# Design review: a minibinder for a Dichelobacter nodosus OstA-like protein

The target was an OstA-like family protein from Dichelobacter nodosus. Its binding site comprised an exposed β-strand edge and the neighbouring strands and loops.

Target sequence: MRLIFLVLMLWIMPIYAQNKIQDEISLSADQGEYDAEKGIATYTGHVAIAQANMKLTGDKVVVHFDKGAVTKIEAWGRRVTFHYQPNNEPAITGQGDFMVYVIHTATVEIEGDASVMQGDNETKAERLTYQLKQQRLRGKRIQMTLNPKTK

Starting binder, 66 residues: SKISFRLGGLTIVLPPKKAKAMLDMLEQFYRGGEISREEYERKRREFYEKYGEYVAEEEAEEAAAQ

Computed backbone of the complex, before any changes:
């Protein structure tokens, strides 16, 4: 009885280790500091963030932590840029003065003369929200330029 | 050249002249309760093994600027 359970537990351990493999977030900057009271890290100067096929750039970035894990990334700049390559679709690029990336929902919010482009299509708004998994773009006071196929 | 260090699920890349700032972030991450004392001490040793020369260079530059 106990020997069989030990074998099962050892077999389960490799499966558990495999489930810990996640897409790493890479961040480069000129400067960085962590505020233990607020649970945030602040990075300034040529900030670039990458996670798999998503990239984000800004002048100042604040990373929020909870229990040792990143939960939210805020970015400011003139301009903040976003790039995402979905499978079998044209790349999506966005820009604004401020962006928020919420890790849990894989959601990017863009504010400040916000624009998003995919192929020849451009969407502008006061605020745009892009959901990476759903590939859904939403906005407030939207203005769209569509390039329909001719003939 | 760059220094690279994993902290809080991030790979952080900074210039070598910011080695002390990166070490300070690690200490504050521990003091903020994000990692255990054992994990902090291990990461601190690893950082000094890889980048201790950059820390010493920053300290010498700070002393010369006095």
């Amino acid at each position: 009885m106990r020997l069989i359970f030990l074998v099962l537990m050892l077999w389960i351990m490799p499966i558990y280790a495999q489930n810990k493999i996640q897409d790493e977030i890479s961040l480069s900057a000129d400067q960085g500091e962590y505020d233990a009271e607020k649970g945030i890290a602040t990075y300034t100067g040529h900030v670039a963030i990458a996670q798999a096929n998503m990239k984000l750039t800004g002048d100042k970035v604040v990373v929020h932590f909870d229990k040792g894990a990143v939960t939210k990334i805020e970015a400011w700049g003139r301009r903040v840029t976003f790039h995402y390559q979905p499978n079998n679709e044209p790349a999506i690029t966005g820009q604004g003065d401020f962006m928020v990336y919420v890790i849990h929902t894989a959601t990017v919010e863009i504010e400040g003369d916000a624009s998003v482009m995919q192929g020849d299509n451009e969407t502008k708004a006061e605020r745009l929200t892009y959901q990476l998994k759903q590939q859904r773009l939403r906005g407030k006071r939207i203005q769209m330029t569509l390039n329909p196929k001719t003939k | 050249s760059k220094i690279s260090f994993r902290l809080g699920g991030l790979t952080i890349v900074l210039p070598p002249k910011k080695a002390k700032a990166m070490l300070d972030m690690l200490e504050q991450f521990y003091r903020g309760g994000e990692i255990s004392r054992e994990e902090y001490e291990r990461k601190r040793r690893e950082f000094y093994e890889k980048y201790g020369e950059y820390v010493a260079e920053e300290e010498a530059e700070e002393a010369a600027a006095q």

In the starting design, the binder's second strand paired with the target, T11 and V13 making backbone hydrogen bonds to target I25, L27 and A29. The binder's first helix and the following loop lay against target Y34, F65 and G68. All structures and binding effects were computed rather than measured, and could be mistaken.

## 1. M25->T

Binder M25, in the first helix, lay across target G32, E33, Y34 and Y43. M25->T was expected to leave the complex about as stable as before, and the starting design was kept. Threonine reached only target Y34, while binder T11 gained contact with target S26. Methionine's wider reach was apparently dispensable.

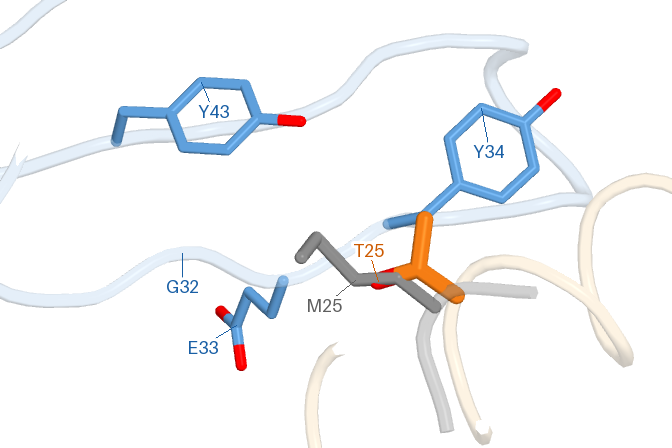
M25->T beside target G32, E33, Y34 and Y43, with the old side chain gray, the new one orange and target residues blue. In every panel, a dashed line is a polar contact in that particular model; only those that persist from model to model count as bonds in the text.

## 2. M22->F/F29->L

In the same helix, binder M22 had no consistent target contact, while F29 rested against target Y34, F65 and G68. For the M22->F/F29->L variant, predicted binding strength shrank sharply. No reliable binding arrangement emerged. Added bulk at 22 or the missing ring at 29 could have been responsible.

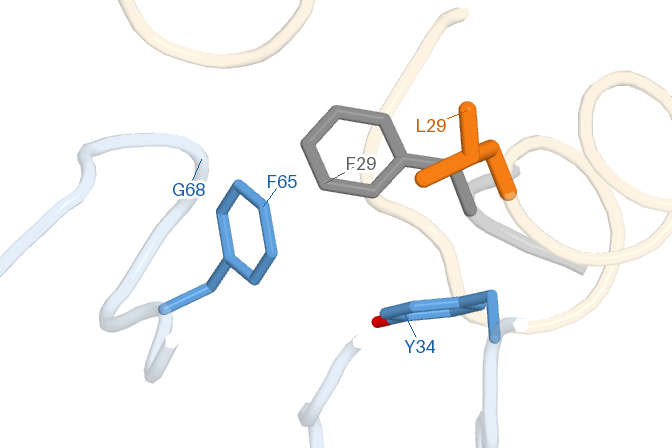
F29->L beside target Y34, F65 and G68.

## 3. I12->V/P15->R

Binder I12, in the pairing strand, touched target Y43, and P15, in the following loop, touched target D30. I12->V/P15->R was likely a major setback. The binder could not be placed with confidence, so nothing supported a salt bridge from arginine to target D30, and neither mutation could be singled out.

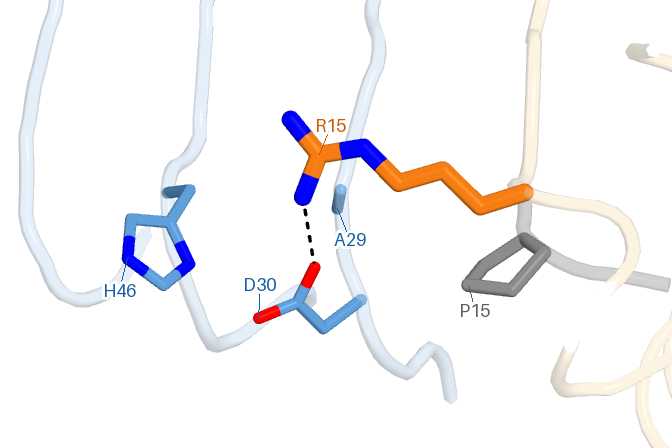
P15->R near target A29, D30 and H46.

## 4. G8->H

Binder G8, in the loop between the first two strands, grazed target F65, G68, A69 and V70. Once G8->H was introduced, the design became a weaker binder in the prediction. Histidine hydrogen-bonded to the target G68 backbone and binder G9 paired with target I25, but binder T11 and E34 lost packing against target E24 and G68, respectively. The turn may have needed glycine's flexibility.

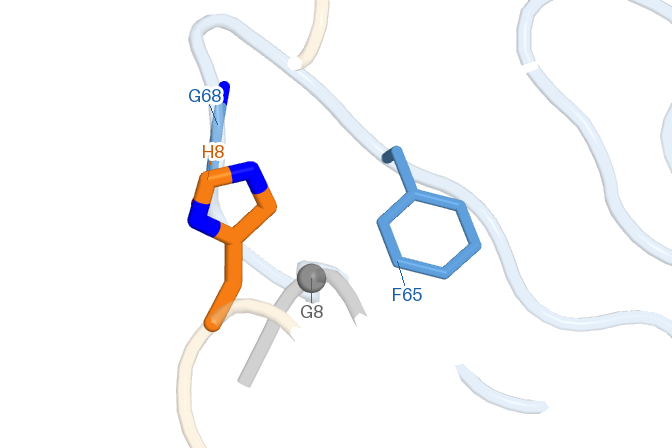
G8->H beside target F65 and G68.

## 5. L10->E

Binder L10, in the pairing strand, nestled among target I25, F65 and V70. Against the best design so far, still the starting sequence, L10->E likely lost heavily on binding. The modelled complex was too uncertain to interpret. Burying a charge in this nonpolar patch was probably costly.

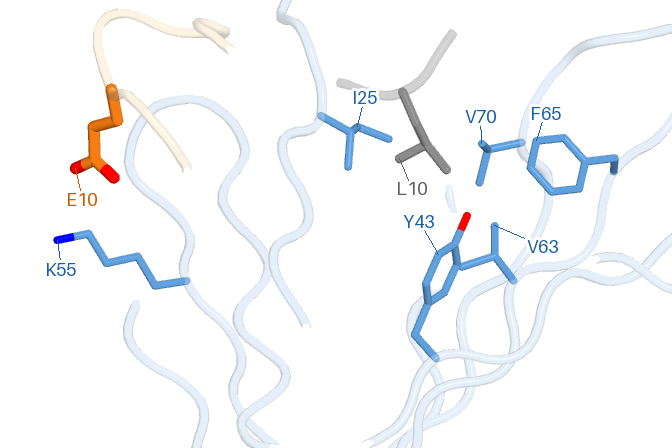
L10->E, laid onto the earlier design's pose, among target I25, V63, F65 and V70.

## 6. L10->F/E34->D

Binder L10 occupied that nonpolar patch, while loop residue E34 hydrogen-bonded to target Y34 and the backbone of target K67 and G68. With L10->F/E34->D swapped in, predicted binding ended up far weaker.

Phenylalanine additionally reached target L27 and V63, whereas aspartate lost the bond to target K67. Binder G9 paired with target I25, and binder T11 lost packing against target E24. Crowding by the ring, aspartate's shorter reach or both could have contributed.

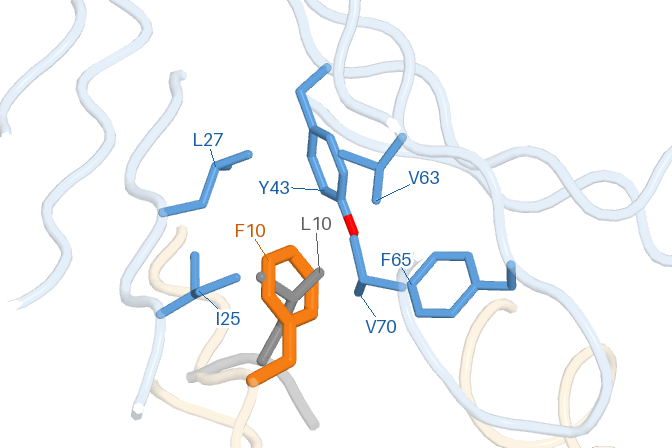
L10->F among target I25, L27, V63, F65 and V70.

## 7. R6->H/V13->I

Binder R6, in the first strand, only brushed target E24, while binder V13 paired with target L27 and A29 and touched S28. R6->H/V13->I was expected to strengthen the complex, and this became the best design so far, with both mutations carried forward.

The new residues kept their predecessors' contacts, and binder T11 lost packing against target E24. The contacts did not explain the gain, and neither mutation could be credited alone.

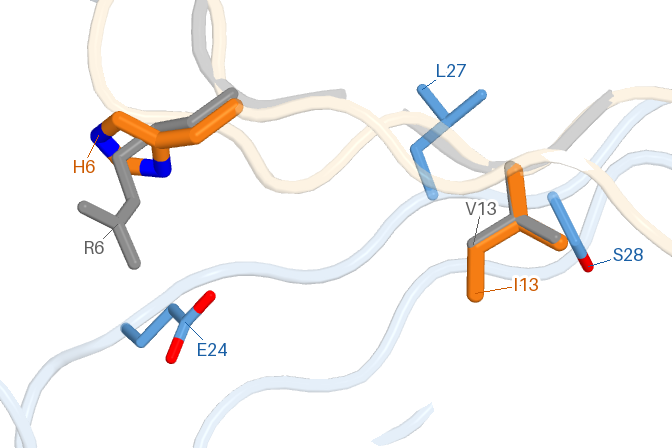
R6->H/V13->I beside target E24, L27 and S28.

## 8. G32->N

Binder G32, in the first helix, made glancing contact with target A36. For the G32->N variant, computed binding strength shrank. Asparagine hydrogen-bonded to target Y34, while binder E34 lost its bond to that tyrosine. Binder G8 gained a backbone bond to target V70, and binder F29 touched target G68. Asparagine may have displaced a more useful partner for the tyrosine.

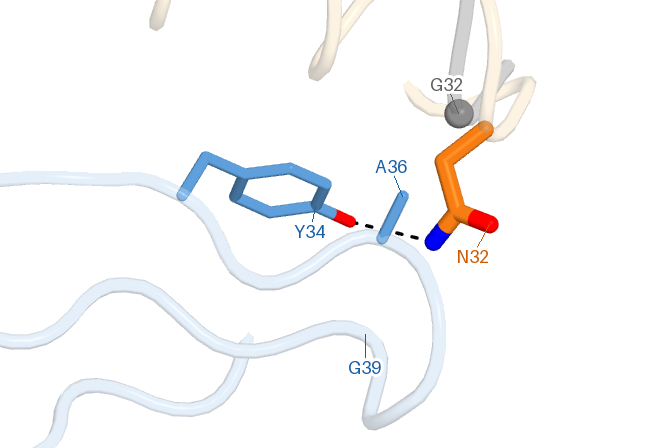
Binder G32->N near target Y34, A36 and G39.

## 9. L10->F

Binder L10, which contacted target I25, F65 and V70, was now changed to phenylalanine on its own. L10->F was likely a setback. The ring added target L27, Y43 and V63 to those contacts, and binder G9 paired with target I25. Broader contact did not mean a better fit, perhaps because the rigid ring strained the packing.

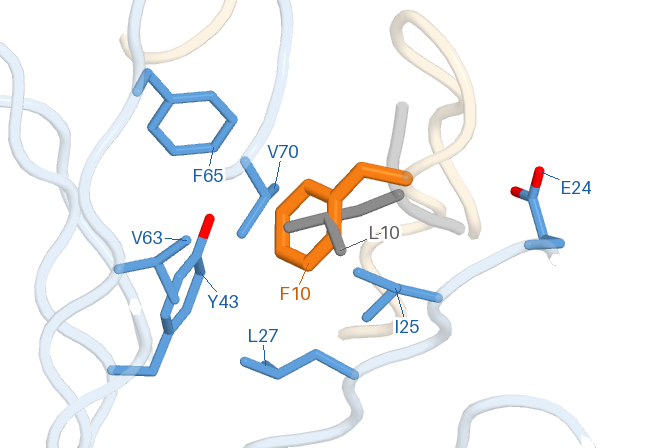
L10->F among target I25, L27, Y43, V63, F65 and V70.

## 10. F29->I

In the best design so far, binder F29 sat against target Y34 and F65. Once F29->I was introduced, modelled binding became much weaker. Isoleucine retained only target Y34, and binder E34 lost its hydrogen bond to that residue, although binder G9 paired with target I25. A short, β-branched side chain probably substituted poorly for a ring among aromatic neighbours.

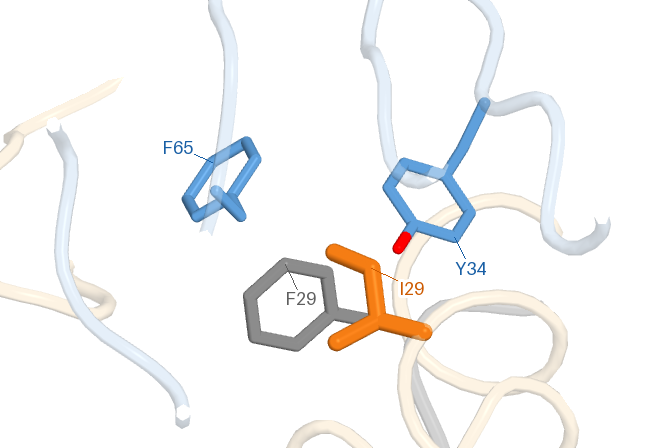
F29->I beside target Y34 and F65.

## 11. L10->M/E34->Y

Binder L10 lay in the nonpolar patch, and binder E34 hydrogen-bonded to target Y34 and the target G68 backbone. Against the best design so far, L10->M/E34->Y likely lost on binding.

Methionine gained target L27 and V63 but gave up F65. The new tyrosine touched target Y34, K67 and G68 without hydrogen-bonding. Losing those bonds was a plausible cost, though inseparable from methionine's effect.

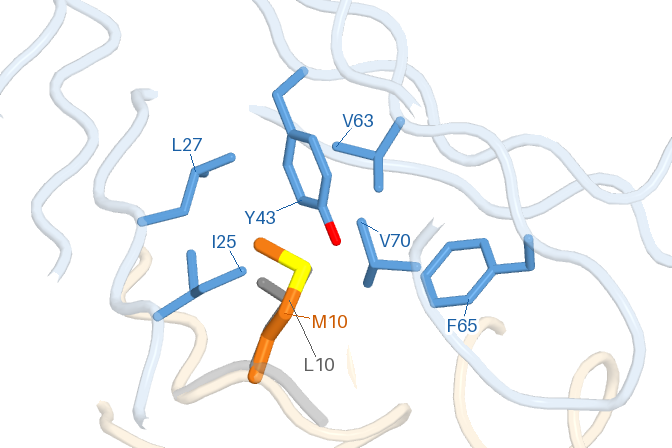
L10->M among target I25, L27, V63, F65 and V70.

## 12. G9->R/F29->M

Binder G9, in the turn, lightly touched target I25, and binder F29 met target Y34 and F65. With G9->R/F29->M swapped in, the design ended up a weaker predicted binder.

Arginine hydrogen-bonded to the target D23 backbone and paired with target I25. Methionine kept both aromatic neighbours, and binder E34 gained contact with target F65. These contacts left the decline unexplained, though losing a flexible glycine or an aromatic ring might have mattered.

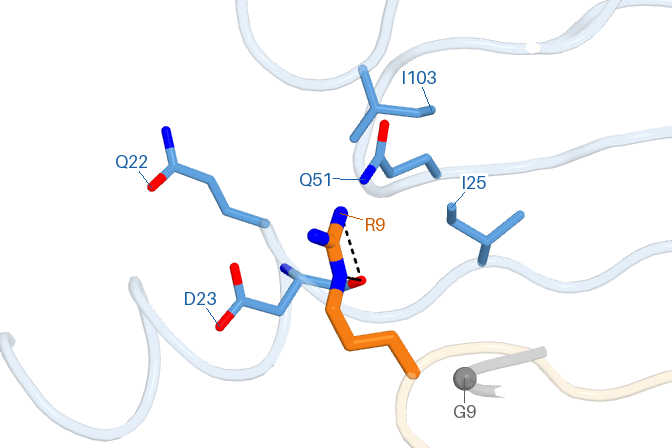
G9->R near target Q22, D23 and I25.

## 13. F29->Y

This mutation added a hydroxyl to binder F29, the ring against target Y34 and F65. F29->Y was expected to leave the strength of the complex essentially unchanged, and it was not adopted. Tyrosine kept target Y34 but lost F65, suggesting that an aromatic ring here mattered more than that particular contact.

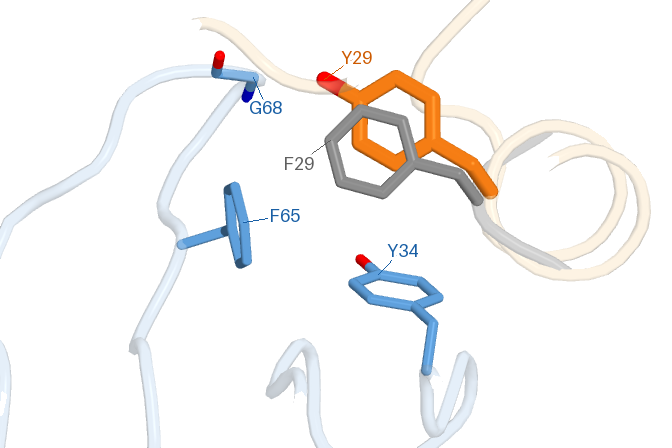
F29->Y beside target Y34, F65 and G68.

## 14. I13->T

Binder I13 paired with target L27 and A29 and leaned on S28. For the I13->T variant, predicted binding strength persisted, and isoleucine stayed. Threonine preserved all these contacts. Like valine and isoleucine, it is β-branched and suits a strand, which probably sufficed at a position bonded through its backbone.

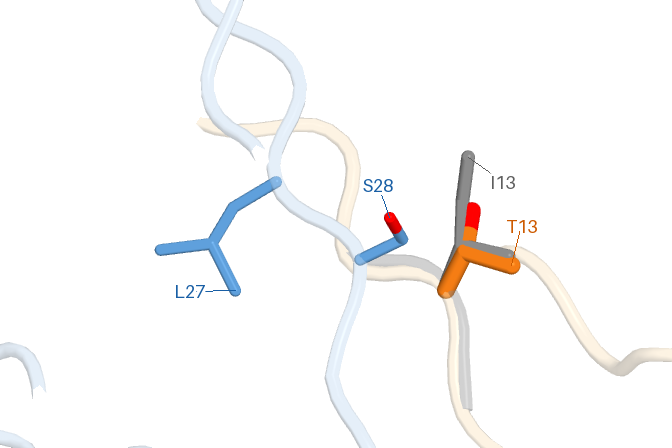
I13->T beside target L27 and S28.

## 15. P15->M

Binder P15 rested on target D30, just beyond the paired strand. P15->M was likely a severe setback. The prediction gave no dependable placement for the binder. Proline's restricted backbone may have shaped the exit from the strand, an idea also consistent with the earlier design containing P15->R.

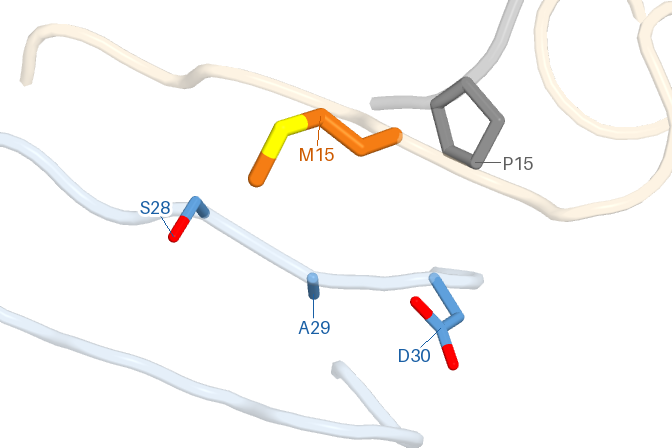
P15->M near target S28, A29 and D30.

## 16. G8->K

Binder G8 skimmed target F65, G68 and V70 from the turn. Once G8->K was introduced, the binder was predicted to hold less tightly. Lysine only grazed target G68, although binder G9 paired with target I25 and binder E34 gained packing against target Y34. As with histidine, a large side chain probably disturbed a turn suited to glycine.

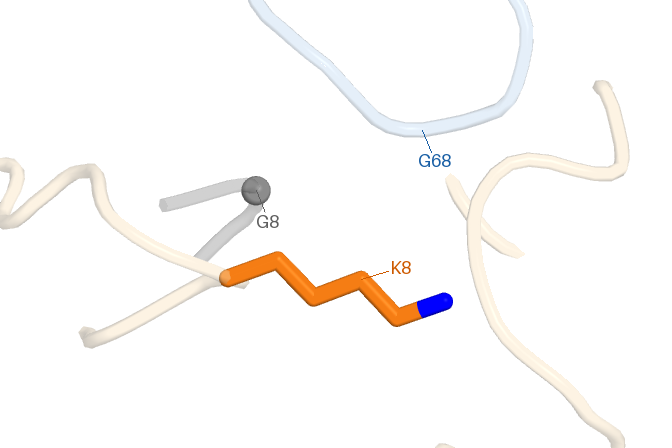
G8->K beside target G68, with the old binder laid onto the new pose.

## 17. L7->F/G32->L

Binder L7, in the first strand, made no lasting target contact, and binder G32 just reached target A36. Against the best design so far, L7->F/G32->L likely lost on binding by a wide margin. No trustworthy complex was obtained. Both mutations added bulk, which could have disrupted the binder's fold or its approach to the target.

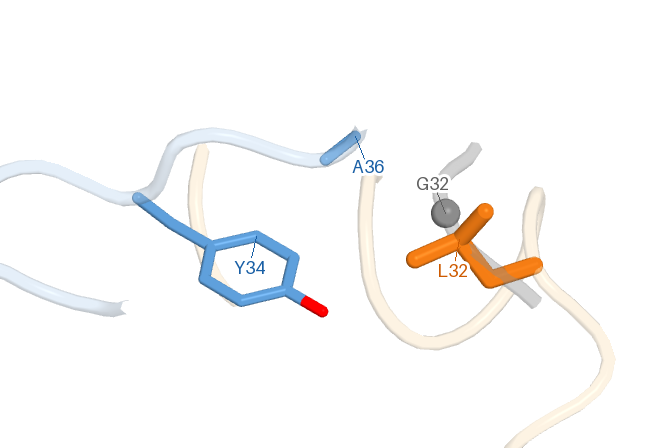
Binder G32->L near target Y34 and A36.

## 18. L14->K

Binder L14, at the end of the pairing strand, lay against target A29 and Q31. With L14->K swapped in, computed binding ended up far weaker. The binder's position was left uncertain. Lysine probably put a charge where nonpolar packing had secured the strand's end.

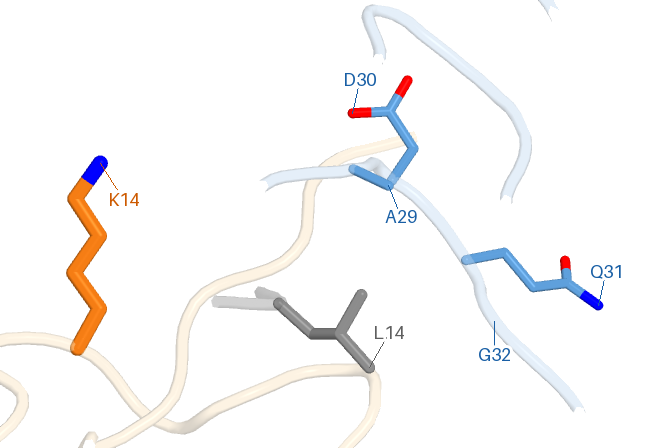
L14->K, laid onto the earlier design's pose, near target A29, D30, Q31 and G32.

## 19. E34->Q

Binder E34 hydrogen-bonded to target Y34 and the backbone of target G68. E34->Q was expected to strengthen the complex, and it was kept in the new best design so far.

Glutamine retained those bonds and regained one to the target K67 backbone that the starting design had made. It has glutamate's length but is neutral and can donate as well as accept hydrogen bonds, which probably suited the backbone of this target loop.

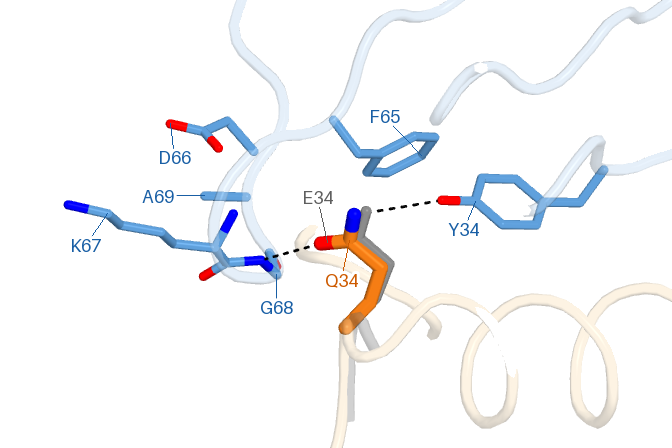
E34->Q beside target Y34, K67 and G68.

## The final design and what the target favored

The best design overall carried R6->H/V13->I/E34->Q. It was predicted to bind far better than the start, with a confidently modelled interface.

Final sequence: SKISFHLGGLTIILPPKKAKAMLDMLEQFYRGGQISREEYERKRREFYEKYGEYVAEEEAEEAAAQ

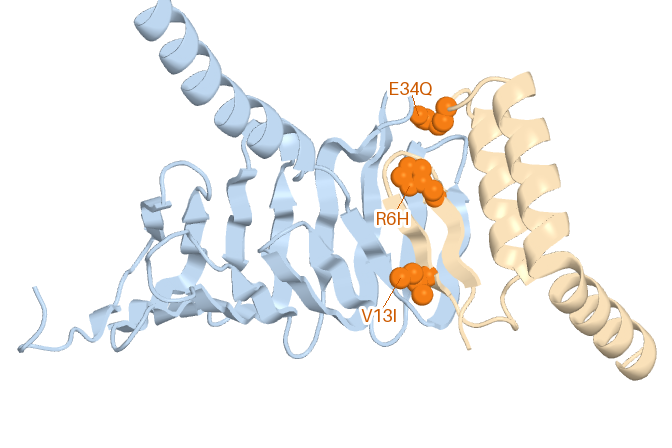
The final complex, with the target pale blue, the binder pale orange and the side chains from R6->H/V13->I/E34->Q as orange spheres.

The predictions favored a binder strand paired with target I25, L27 and A29 through binder positions 11 and 13. Isoleucine and threonine served about equally at 13, and histidine at 6 appeared in an improvement only together with V13->I. Leucine at binder position 10 suited the nonpolar patch around target I25 better than phenylalanine or glutamate. Binder L14 and P15 were favored against target A29 to Q31.

Around target Y34, the predictions favored an aromatic ring at binder position 29 and glutamine at 34, bridging that tyrosine and the backbone of target K67 and G68. Binder position 25 tolerated threonine despite methionine's broader contact.

The predictions argued against charge at binder positions 10 and 14, replacing proline at 15, and putting larger residues in place of glycine at 8 and 32. Added contacts alone were a poor guide, since several designs that gained them were predicted to bind more weakly.